# A nanobody at the surface of a NIPSNAP family protein

The starting design was a 118-residue nanobody that sat against a NIPSNAP family protein from Pseudomonadota, mainly through CDR2 and CDR3. All structures and binding outcomes described here were computed, not measured.

Target sequence: MINQLRIYEIFEPNKAAFHARFRDHAMRIMKRYGFELVGMWEAQSAQRLEFVYILAWPDLETKNRSWAAFMADEEWSEIKRASRACHGDLVGVIEDRIMTPTDYAPRTGTA

Starting nanobody: EVQLVESGGGLVQPGRSLTLSCAASGFSIDDYWMGWYRQAPGKQRELVAAIRGLIPYYADSVKGRFTISRDNAKNSIYLQMNSLRPEDTALYYCAALRSMRAPSPDYWGQGTQVTVSS

A model of the two together, with the target as the first chain:
Amino acid sequence: MINQLRIYEIFEPNKAAFHARFRDHAMRIMKRYGFELVGMWEAQSAQRLEFVYILAWPDLETKNRSWAAFMADEEWSEIKRASRACHGDLVGVIEDRIMTPTDYAPRTGTA
Amino acid sequence: EVQLVESGGGLVQPGRSLTLSCAASGFSIDDYWMGWYRQAPGKQRELVAAIRGLIPYYADSVKGRFTISRDNAKNSIYLQMNSLRPEDTALYYCAALRSMRAPSPDYWGQGTQVTVSS
Repeated sequence: MINQLRIYEIFEPNKAAFHARFRDHAMRIMKRYGFELVGMWEAQSAQRLEFVYILAWPDLETKNRSWAAFMADEEWSEIKRASRACHGDLVGVIEDRIMTPTDYAPRTGTA
Repeated sequence: EVQLVESGGGLVQPGRSLTLSCAASGFSIDDYWMGWYRQAPGKQRELVAAIRGLIPYYADSVKGRFTISRDNAKNSIYLQMNSLRPEDTALYYCAALRSMRAPSPDYWGQGTQVTVSS
């Protein structure tokens, strides 16, 4: 089991459009392709505004297959095209890290 | 009440096929890694296959022989087991994992026996 840290640079003028696209479309389509969202945050550094989320995967091969399928999804492709036409790019620099869970970490997302 | 009910186990000859079914009630399988675990005599329970959305996961020992699938309308998952071998003999459990980070599944079925023998 692995985790994936995603850090998106996002932009104040367009952050409402970014959040709407992620909340209303990306999450739903990600679920179609086996994405497990552990958590999501907005973060501010001295240099930029960020959207940060963590995924969980059974292994690297599954992560690669799920990402390929998500990025090839025709509904998602059209949503990105329409969003870009209306607002320009909503996401700047993307950082991506594969992480191995520690065995002492508190459990998250429990009800 | 949450329930997972397995069916389809039995005695089969090596090289033959068997389909396991698991019907879930009391929750929606959409929010889970739905999976099959197996436990052979004297061994620990091991994850065999799991599915979330359209994306399956398989243990190396069963890749190419087993196929997991789901039917959201019936809130069910299936395991098609082809080219069965004696080492596939085990008690097979349906399970639901909210998170791959959890030490164990949130829910378990009762198990269905699969025996592969001449």

Numbering is sequential along each chain and follows no antibody scheme. The binder's CDR2 lay across two helical stretches and the neighboring loops of the target. Its R52 rested on target G34 and hydrogen-bonded to the backbone of F35, while its L54 paired backbone to backbone with target R32. Binder I55 nestled against target Y33, G34 and S66, the backbone of binder P56 bonded to target R65, and binder Y57 covered target P58 and D59.

In CDR3, S99 and the backbone of M100 hydrogen-bonded to target E36, and R101 reached target M1, V38 and T108. Binder W33 and M100 both leaned on target P58. Salt bridges joined binder D31 to target K31 and framework residue K63 to target E61.

Each mutant was made from the best design at the time, called the parent sequence, and compared with it.

## CDR3 and the helix-facing part of CDR2

The first mutant combined M100W and P103Q. Besides its backbone bond, M100 had its side chain on target P58, whereas P103 only grazed target R107. The takeaway for this pair was that predicted binding improved, and both edits entered the parent sequence. W100 kept the bond to target E36 and spread over A56, W57 and P58, while Q103 settled against target R107. Binder W33 moved from target P58 to G34, and binder R52 lost its bond to target F35. The broad indole plausibly covered this patch better than methionine, though this mutant alone could not apportion the credit.

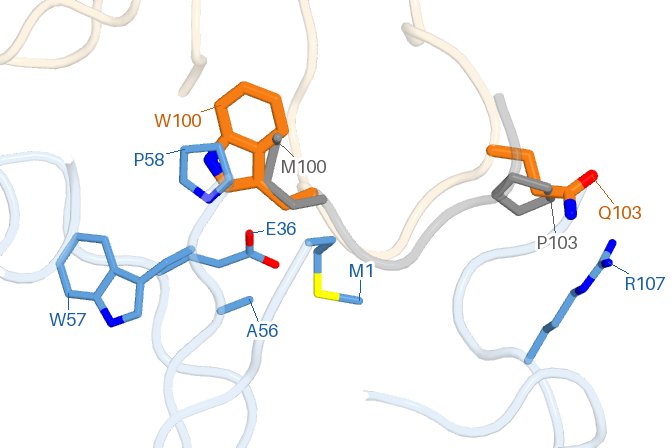
M100W and P103Q beside target E36, A56, W57, P58 and R107, with old side chains in gray, new ones in orange and target residues in blue. In every panel, a dashed line is a polar contact in that particular model; a bond that most other predictions lack is treated as absent in the text.

I55L changed the isoleucine lying against target Y33 and S66. The predicted consequence was far worse binding, and the edit was dropped. No reliable pose emerged, so there were no new contacts to read. Since these side chains match in size and greasiness, the site probably depended on the shape of isoleucine, which branches closer to the backbone.

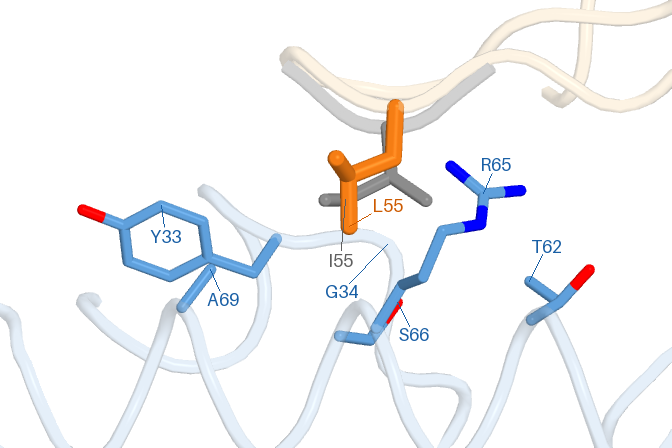
I55L among target Y33, G34, T62, R65 and S66.

R101Y replaced an arginine that touched target V38 and A56 and hydrogen-bonded to T108. Relative to the parent sequence, it was predicted to be about neutral for binding, and arginine stayed. Y101 rested on target M1, as did binder W100, and binder I55 regained target G34. The new packing may have roughly repaid what was lost.

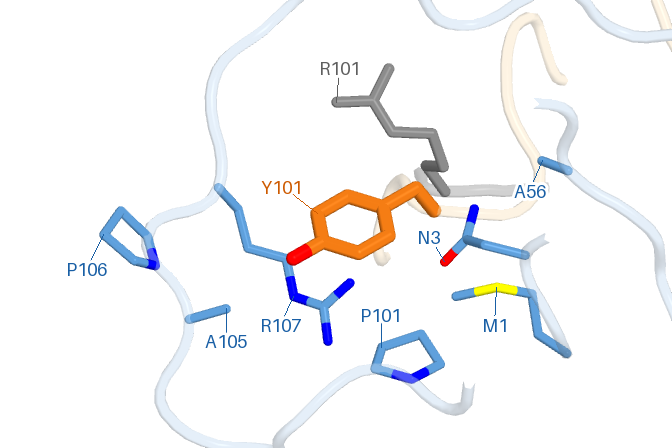
R101Y near target M1, N3, A56 and R107.

## Around target P58, E36 and R107

Y57H and R98G came together. Y57 had lain over target P58 and D59, and R98 had hardly reached target E36. With both installed, the nanobody was predicted to be a better binder, and this became the parent sequence. H57 stayed on target P58 and added a hydrogen bond to T62, while G98 remained at the fringe. The smaller polar ring may have suited the threonine, or glycine may have eased the CDR3 backbone; the two effects were not separated.

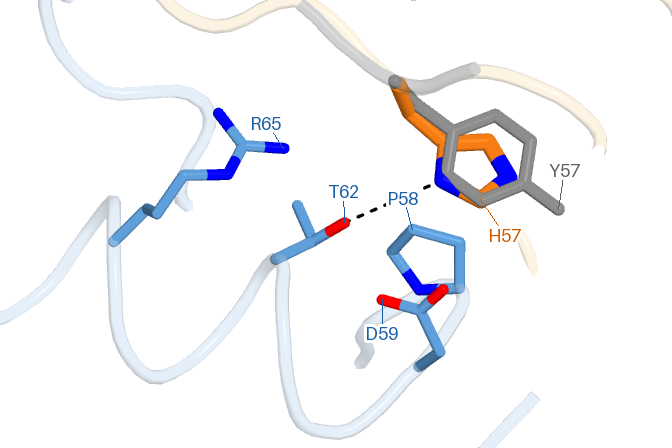
Y57H beside target P58, D59, T62 and R65.

Q103P restored the original proline in place of the glutamine resting on target R107. It made essentially no difference to modelled binding, and Q103 was retained. P103 had no consistent partner on the target, so the R107 contact looked dispensable. By inference, W100 had supplied most of the gain in the first mutant.

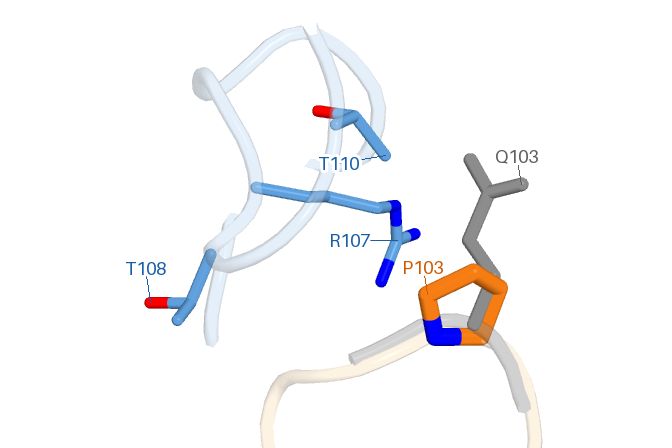
Q103P near target R107, T108 and T110.

## The target helix ending at Y33

D31L was paired with G98R. D31 had formed the salt bridge to target K31, and G98 had only brushed target E36. Computed binding went sharply down against the parent sequence, and neither edit was kept. L31 touched target K31 but could not pair with its charge, and R98 still scarcely met target E36, although binder L54 gained target Y33. The missing salt bridge, the loss of glycine or both could have been responsible.

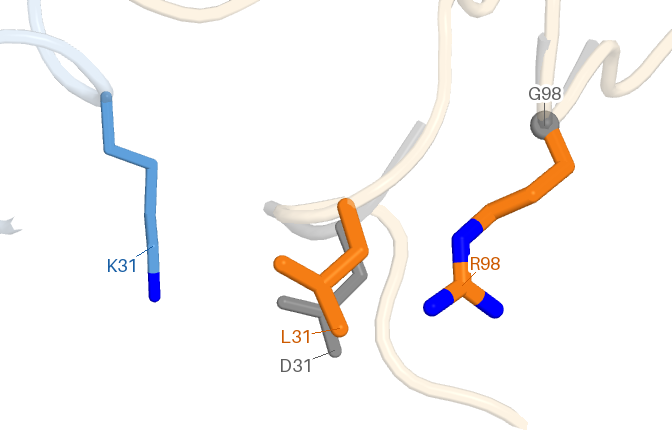
D31L and G98R, shown with target K31.

G53Y put an aromatic ring where glycine had made only glancing contact with target K31 and R32. The upshot was that predicted binding held steady, and glycine stayed. Y53 lay against target Y33, and its neighbors rearranged: binder R52 bonded to the backbone of target K31, binder H57 bonded to target D59, and binder I55 traded target Y33 for R65. The binder also lost its D31 salt bridge and L54 backbone bond, so gains and losses apparently cancelled.

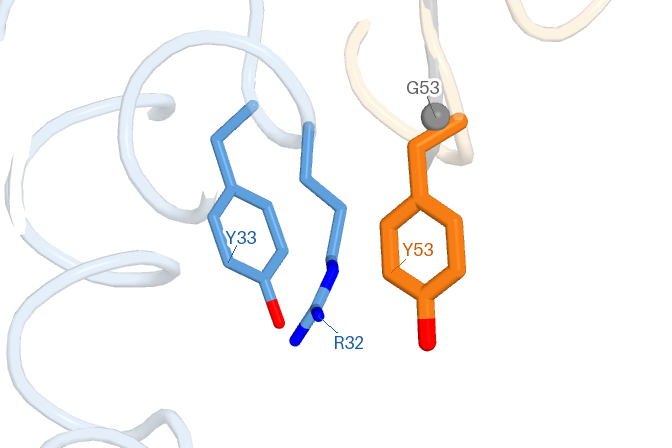
G53Y beside target R32 and Y33, with the old binder superimposed on the new pose.

R52L removed the arginine that lay across target G34. Its consequence in the model was worse binding, so R52 remained. The leucine touched target P58 instead. Glycine leaves the target backbone exposed here, and a long side chain with a polar tip probably suited that surface better than a short hydrocarbon.

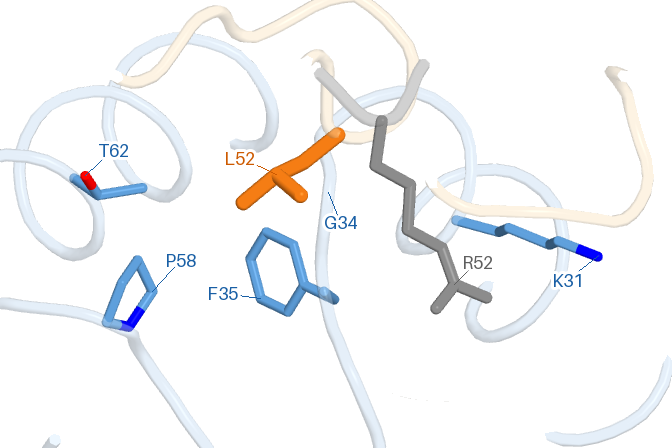
R52L among target K31, G34, F35 and P58.

## Across CDR2 and toward the target's N-terminus

Another mutant joined I55L to H57Q. I55 had sat against target Y33 and S66, while H57 had touched target P58 and bonded to T62. The pair was predicted to be strongly detrimental relative to the parent sequence and was discarded. The complex could not be placed with confidence. I55L had done the same alone, so little could be learned about glutamine.

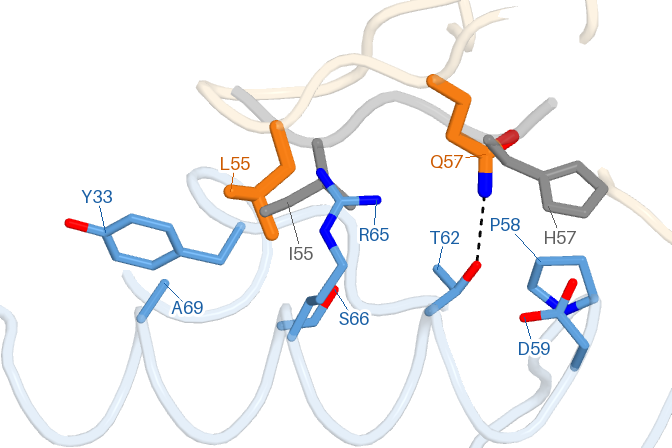
I55L and H57Q with target Y33, P58, T62 and S66.

L54F and S99R altered the leucine whose backbone bonded to target R32 and the serine that bonded to target E36. Carrying both, the nanobody was expected to be a poorer binder, and the parent sequence stood. F54 kept the backbone bond and contacted target R32 and Y33, R99 formed a salt bridge with target E36, and binder D30 formed one with target K31. However, binder W100 came off target A56 and W57, and binder R101 left target V38. The larger residues may have bought local contacts at the expense of how CDR3 was seated.

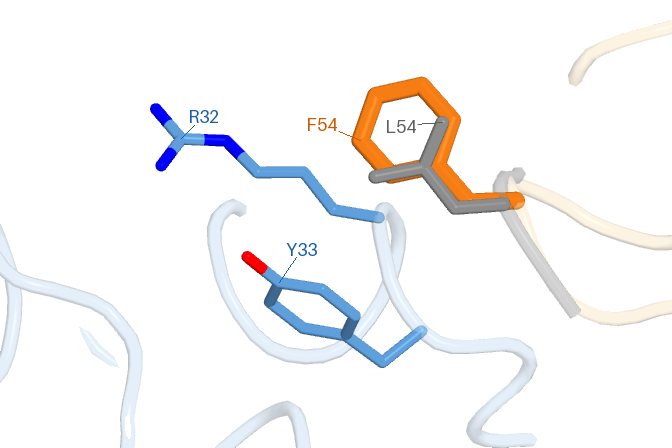
L54F beside target R32 and Y33.

R101N shortened the arginine that, in this parent sequence, touched target M1, V38 and A56 and bonded to T108. The edit made predicted binding stronger and was carried forward. N101 stayed against target M1 and hydrogen-bonded to N3, on a strand. Over in CDR2, R52 recovered its bond to the target F35 backbone, L54 met target Y33, and I55 met target G34. A compact amide seems to have had the reach to pair with target N3 while letting the rest of the binder settle.

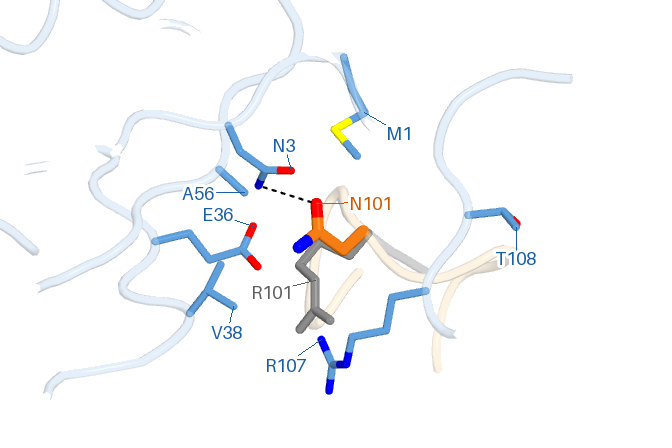
R101N among target M1, N3, V38, A56 and T108.

## Target E36 and the CDR2 face

L54D and S99E introduced two carboxylates. L54 had rested on target Y33 while bonding to the R32 backbone, and S99 had bonded to target E36. Predicted binding fell far below that of the parent sequence, which was kept. No dependable pose was found. Repulsion between E99 and target E36 was a reasonable suspect, as was the loss of leucine's packing, but neither was tested alone.

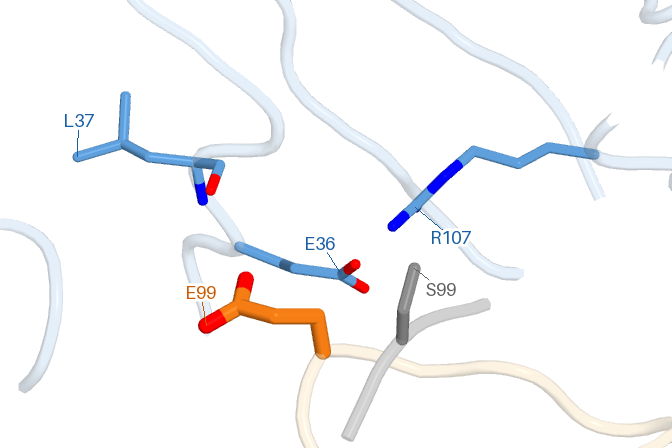
S99E near target E36, L37 and R107, with the mutant superimposed on the earlier design's pose.

H57S and S99Y replaced the histidine at target P58 and T62 and the serine at target E36. The result here was that modelled binding deteriorated greatly, and both edits were left behind. S57 retained histidine's partners and added a bond to target D59. Y99 lay over target E36 and V38 and bonded to T108, but serine's bond to E36 was gone and binder N101 left target M1. Tyrosine may have crowded CDR3, although the contacts did not readily explain so large a drop.

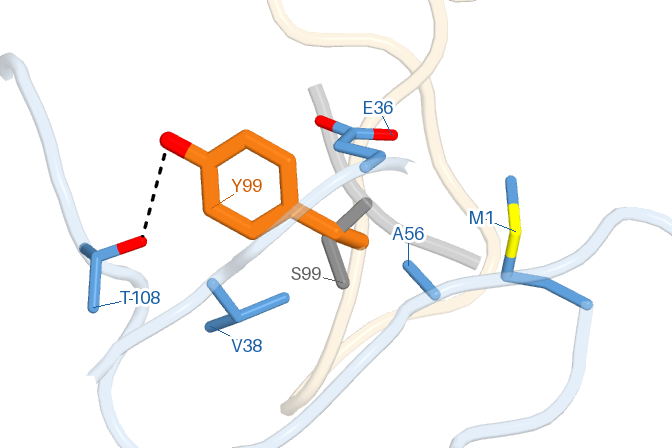
S99Y with target M1, E36, V38 and T108, the old binder overlaid on the new pose.

G53Y was then made in the parent sequence carrying N101, where the glycine still only skimmed target K31 and R32. In this setting its predicted effect was much worse binding, and it was not adopted. Y53 lay on target K31 and R32, and the backbone of binder A102 bonded to target R107. Those contacts did not account for the loss. The same edit had been neutral alongside R101, suggesting that tolerance in one loop depended on how the other sat.

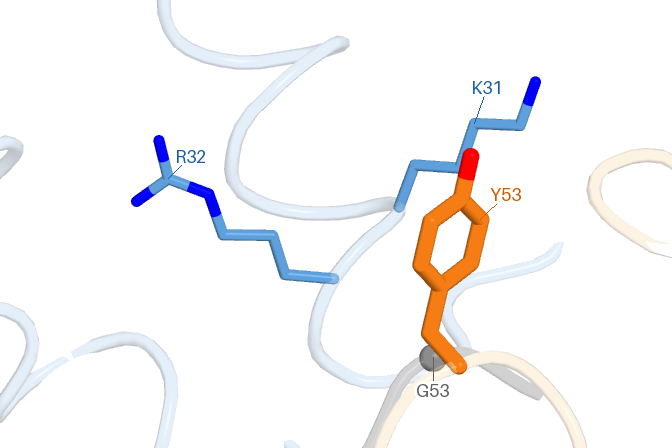
G53Y beside target K31 and R32.

D31Y and P56W changed the aspartate paired with target K31 and the proline whose backbone bonded to target R65. Compared with the parent sequence, they were expected to be very harmful to binding, and were set aside. Each ring leaned on the old residue's partner, and the backbone bond survived. The binder's W33 and K63 gained contacts, but its salt bridge to target K31 disappeared, as did its R52 bond to target F35 and its I55 contact with target G34. Aromatic packing perhaps could not replace the charge pair, proline's rigidity or both.

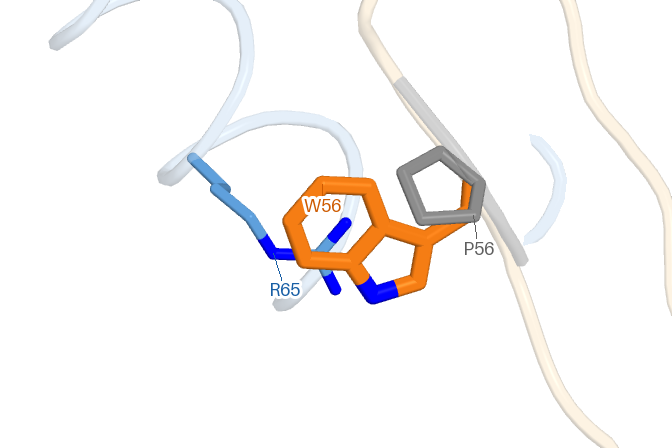
P56W beside target R65.

L54R and S99I exchanged the leucine at target R32 and Y33 and the serine bonded to target E36. With these in place, the nanobody was modelled as a far inferior binder, and neither was retained. The pose shifted. R54 kept the backbone bond and bonded to target Y33, but brought its positive charge close to target R32. I99 touched target V38 and had no hydroxyl to offer E36. Binder N101 lost target M1 and N3, and binder W100 lost target A56. Either charge repulsion or the loss of serine could have unseated CDR3.

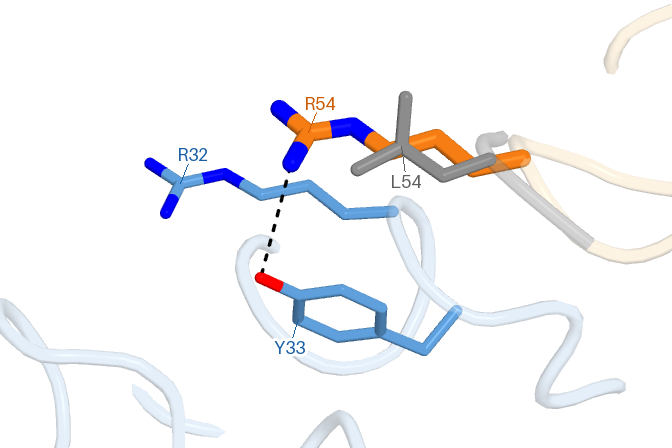
L54R beside target R32 and Y33.

## The polar contacts at target T62 and N3

H57R changed only the histidine that rested on target P58 and bonded to T62. It made computed binding much weaker, so histidine stayed. R57 kept target P58 and formed a salt bridge with D59, giving up T62. Binder W33 and I55 both lost target G34, and binder L54 lost target Y33. Accommodating the long side chain probably disturbed packing that was worth more than an exposed charge pair.

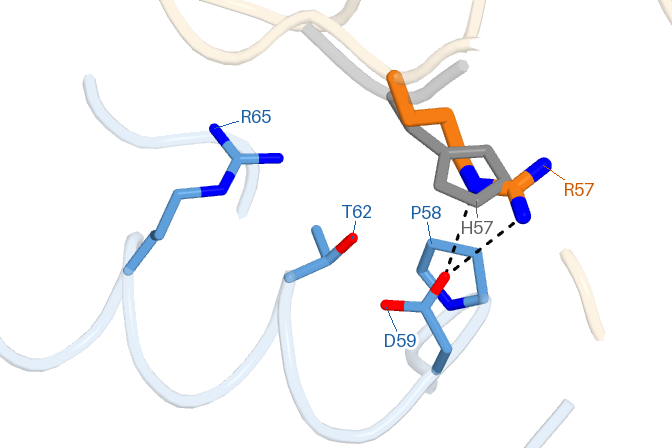
H57R among target P58, D59, T62 and R65.

N101Y replaced the asparagine that touched target M1 and bonded to N3. Predicted binding was down steeply against the parent sequence, and the edit was rejected. Y101 still touched target M1 but bonded to the backbone of target P106 instead of N3. This agreed in direction with the earlier mutants, in which tyrosine had only matched arginine and asparagine had surpassed it. Small size and the particular hydrogen-bond partner both seemed to matter.

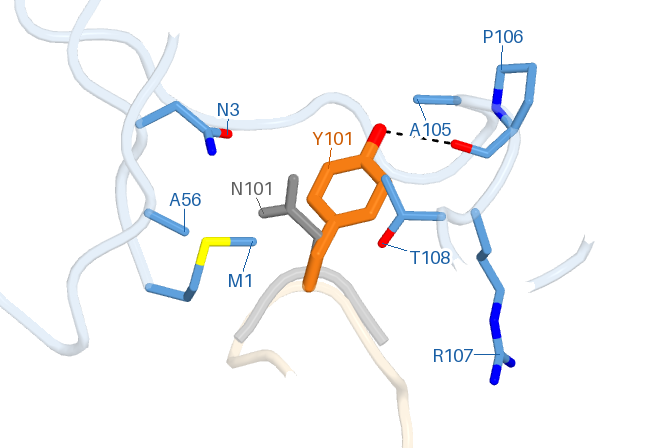
N101Y near target M1, N3, A56 and P106.

G98T came with N101L. G98 had been barely within reach of target E36, and N101 had engaged target M1 and N3. The takeaway was a large decline in predicted binding, and the parent sequence was unchanged. T98 remained peripheral, L101 lay on target M1 and V38, and binder I55 lost target G34. Leucine is close to asparagine in size but cannot make its side-chain hydrogen bond. That was a plausible cause, though losing glycine's backbone freedom could also have contributed.

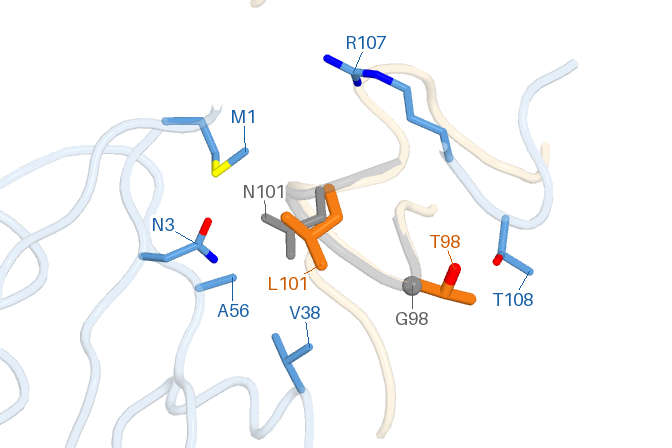
N101L and G98T with target M1, N3, V38 and A56.

## The interface as a whole

The best design carried Y57H, R98G, M100W, R101N and P103Q. It was predicted to bind far better than the starting nanobody, with a confidently modelled interface.

Its sequence: EVQLVESGGGLVQPGRSLTLSCAASGFSIDDYWMGWYRQAPGKQRELVAAIRGLIPHYADSVKGRFTISRDNAKNSIYLQMNSLRPEDTALYYCAALGSWNAQSPDYWGQGTQVTVSS

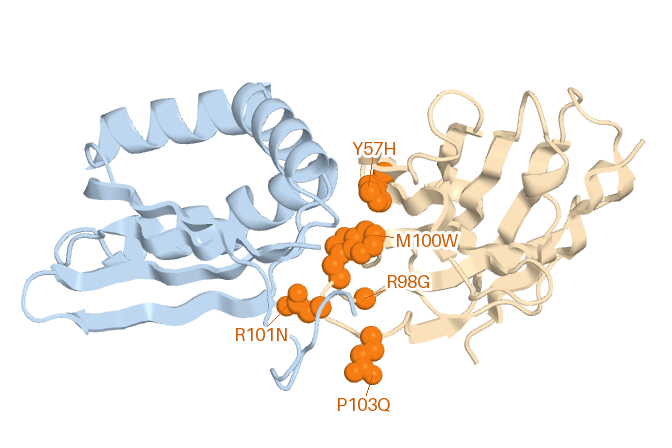
The whole final complex, with the target in pale blue, the binder in pale orange and the side chains that differ from the start as orange spheres.

In CDR3, the predictions favored a broad aromatic flanked by small polar residues. Binder W100 covered target M1, A56, W57 and P58, while binder S99 bonded to target E36 and binder N101 to target N3. Binder position 103 accepted either glutamine or proline. In CDR2, they favored the branching of I55 against target Y33, G34 and S66, the long R52 over target G34 and F35, and the compact polar ring of H57 at target P58 and T62. Keeping the binder's acidic D31, hydrophobic L54, rigid P56, flexible G98 and small S99 also looked prudent, though those positions were only changed in pairs of edits.

The predictions argued against leucine at binder positions 52 and 55, arginine at 57, tyrosine in place of N101, and tyrosine at 53 once N101 was present. With less certainty, they disfavored charge at 54 and bulk at 99. A new salt bridge or extra aromatic packing did not improve predicted binding when it came with the loss of the binder's hold on target Y33 and G34 or of the seating of its W100.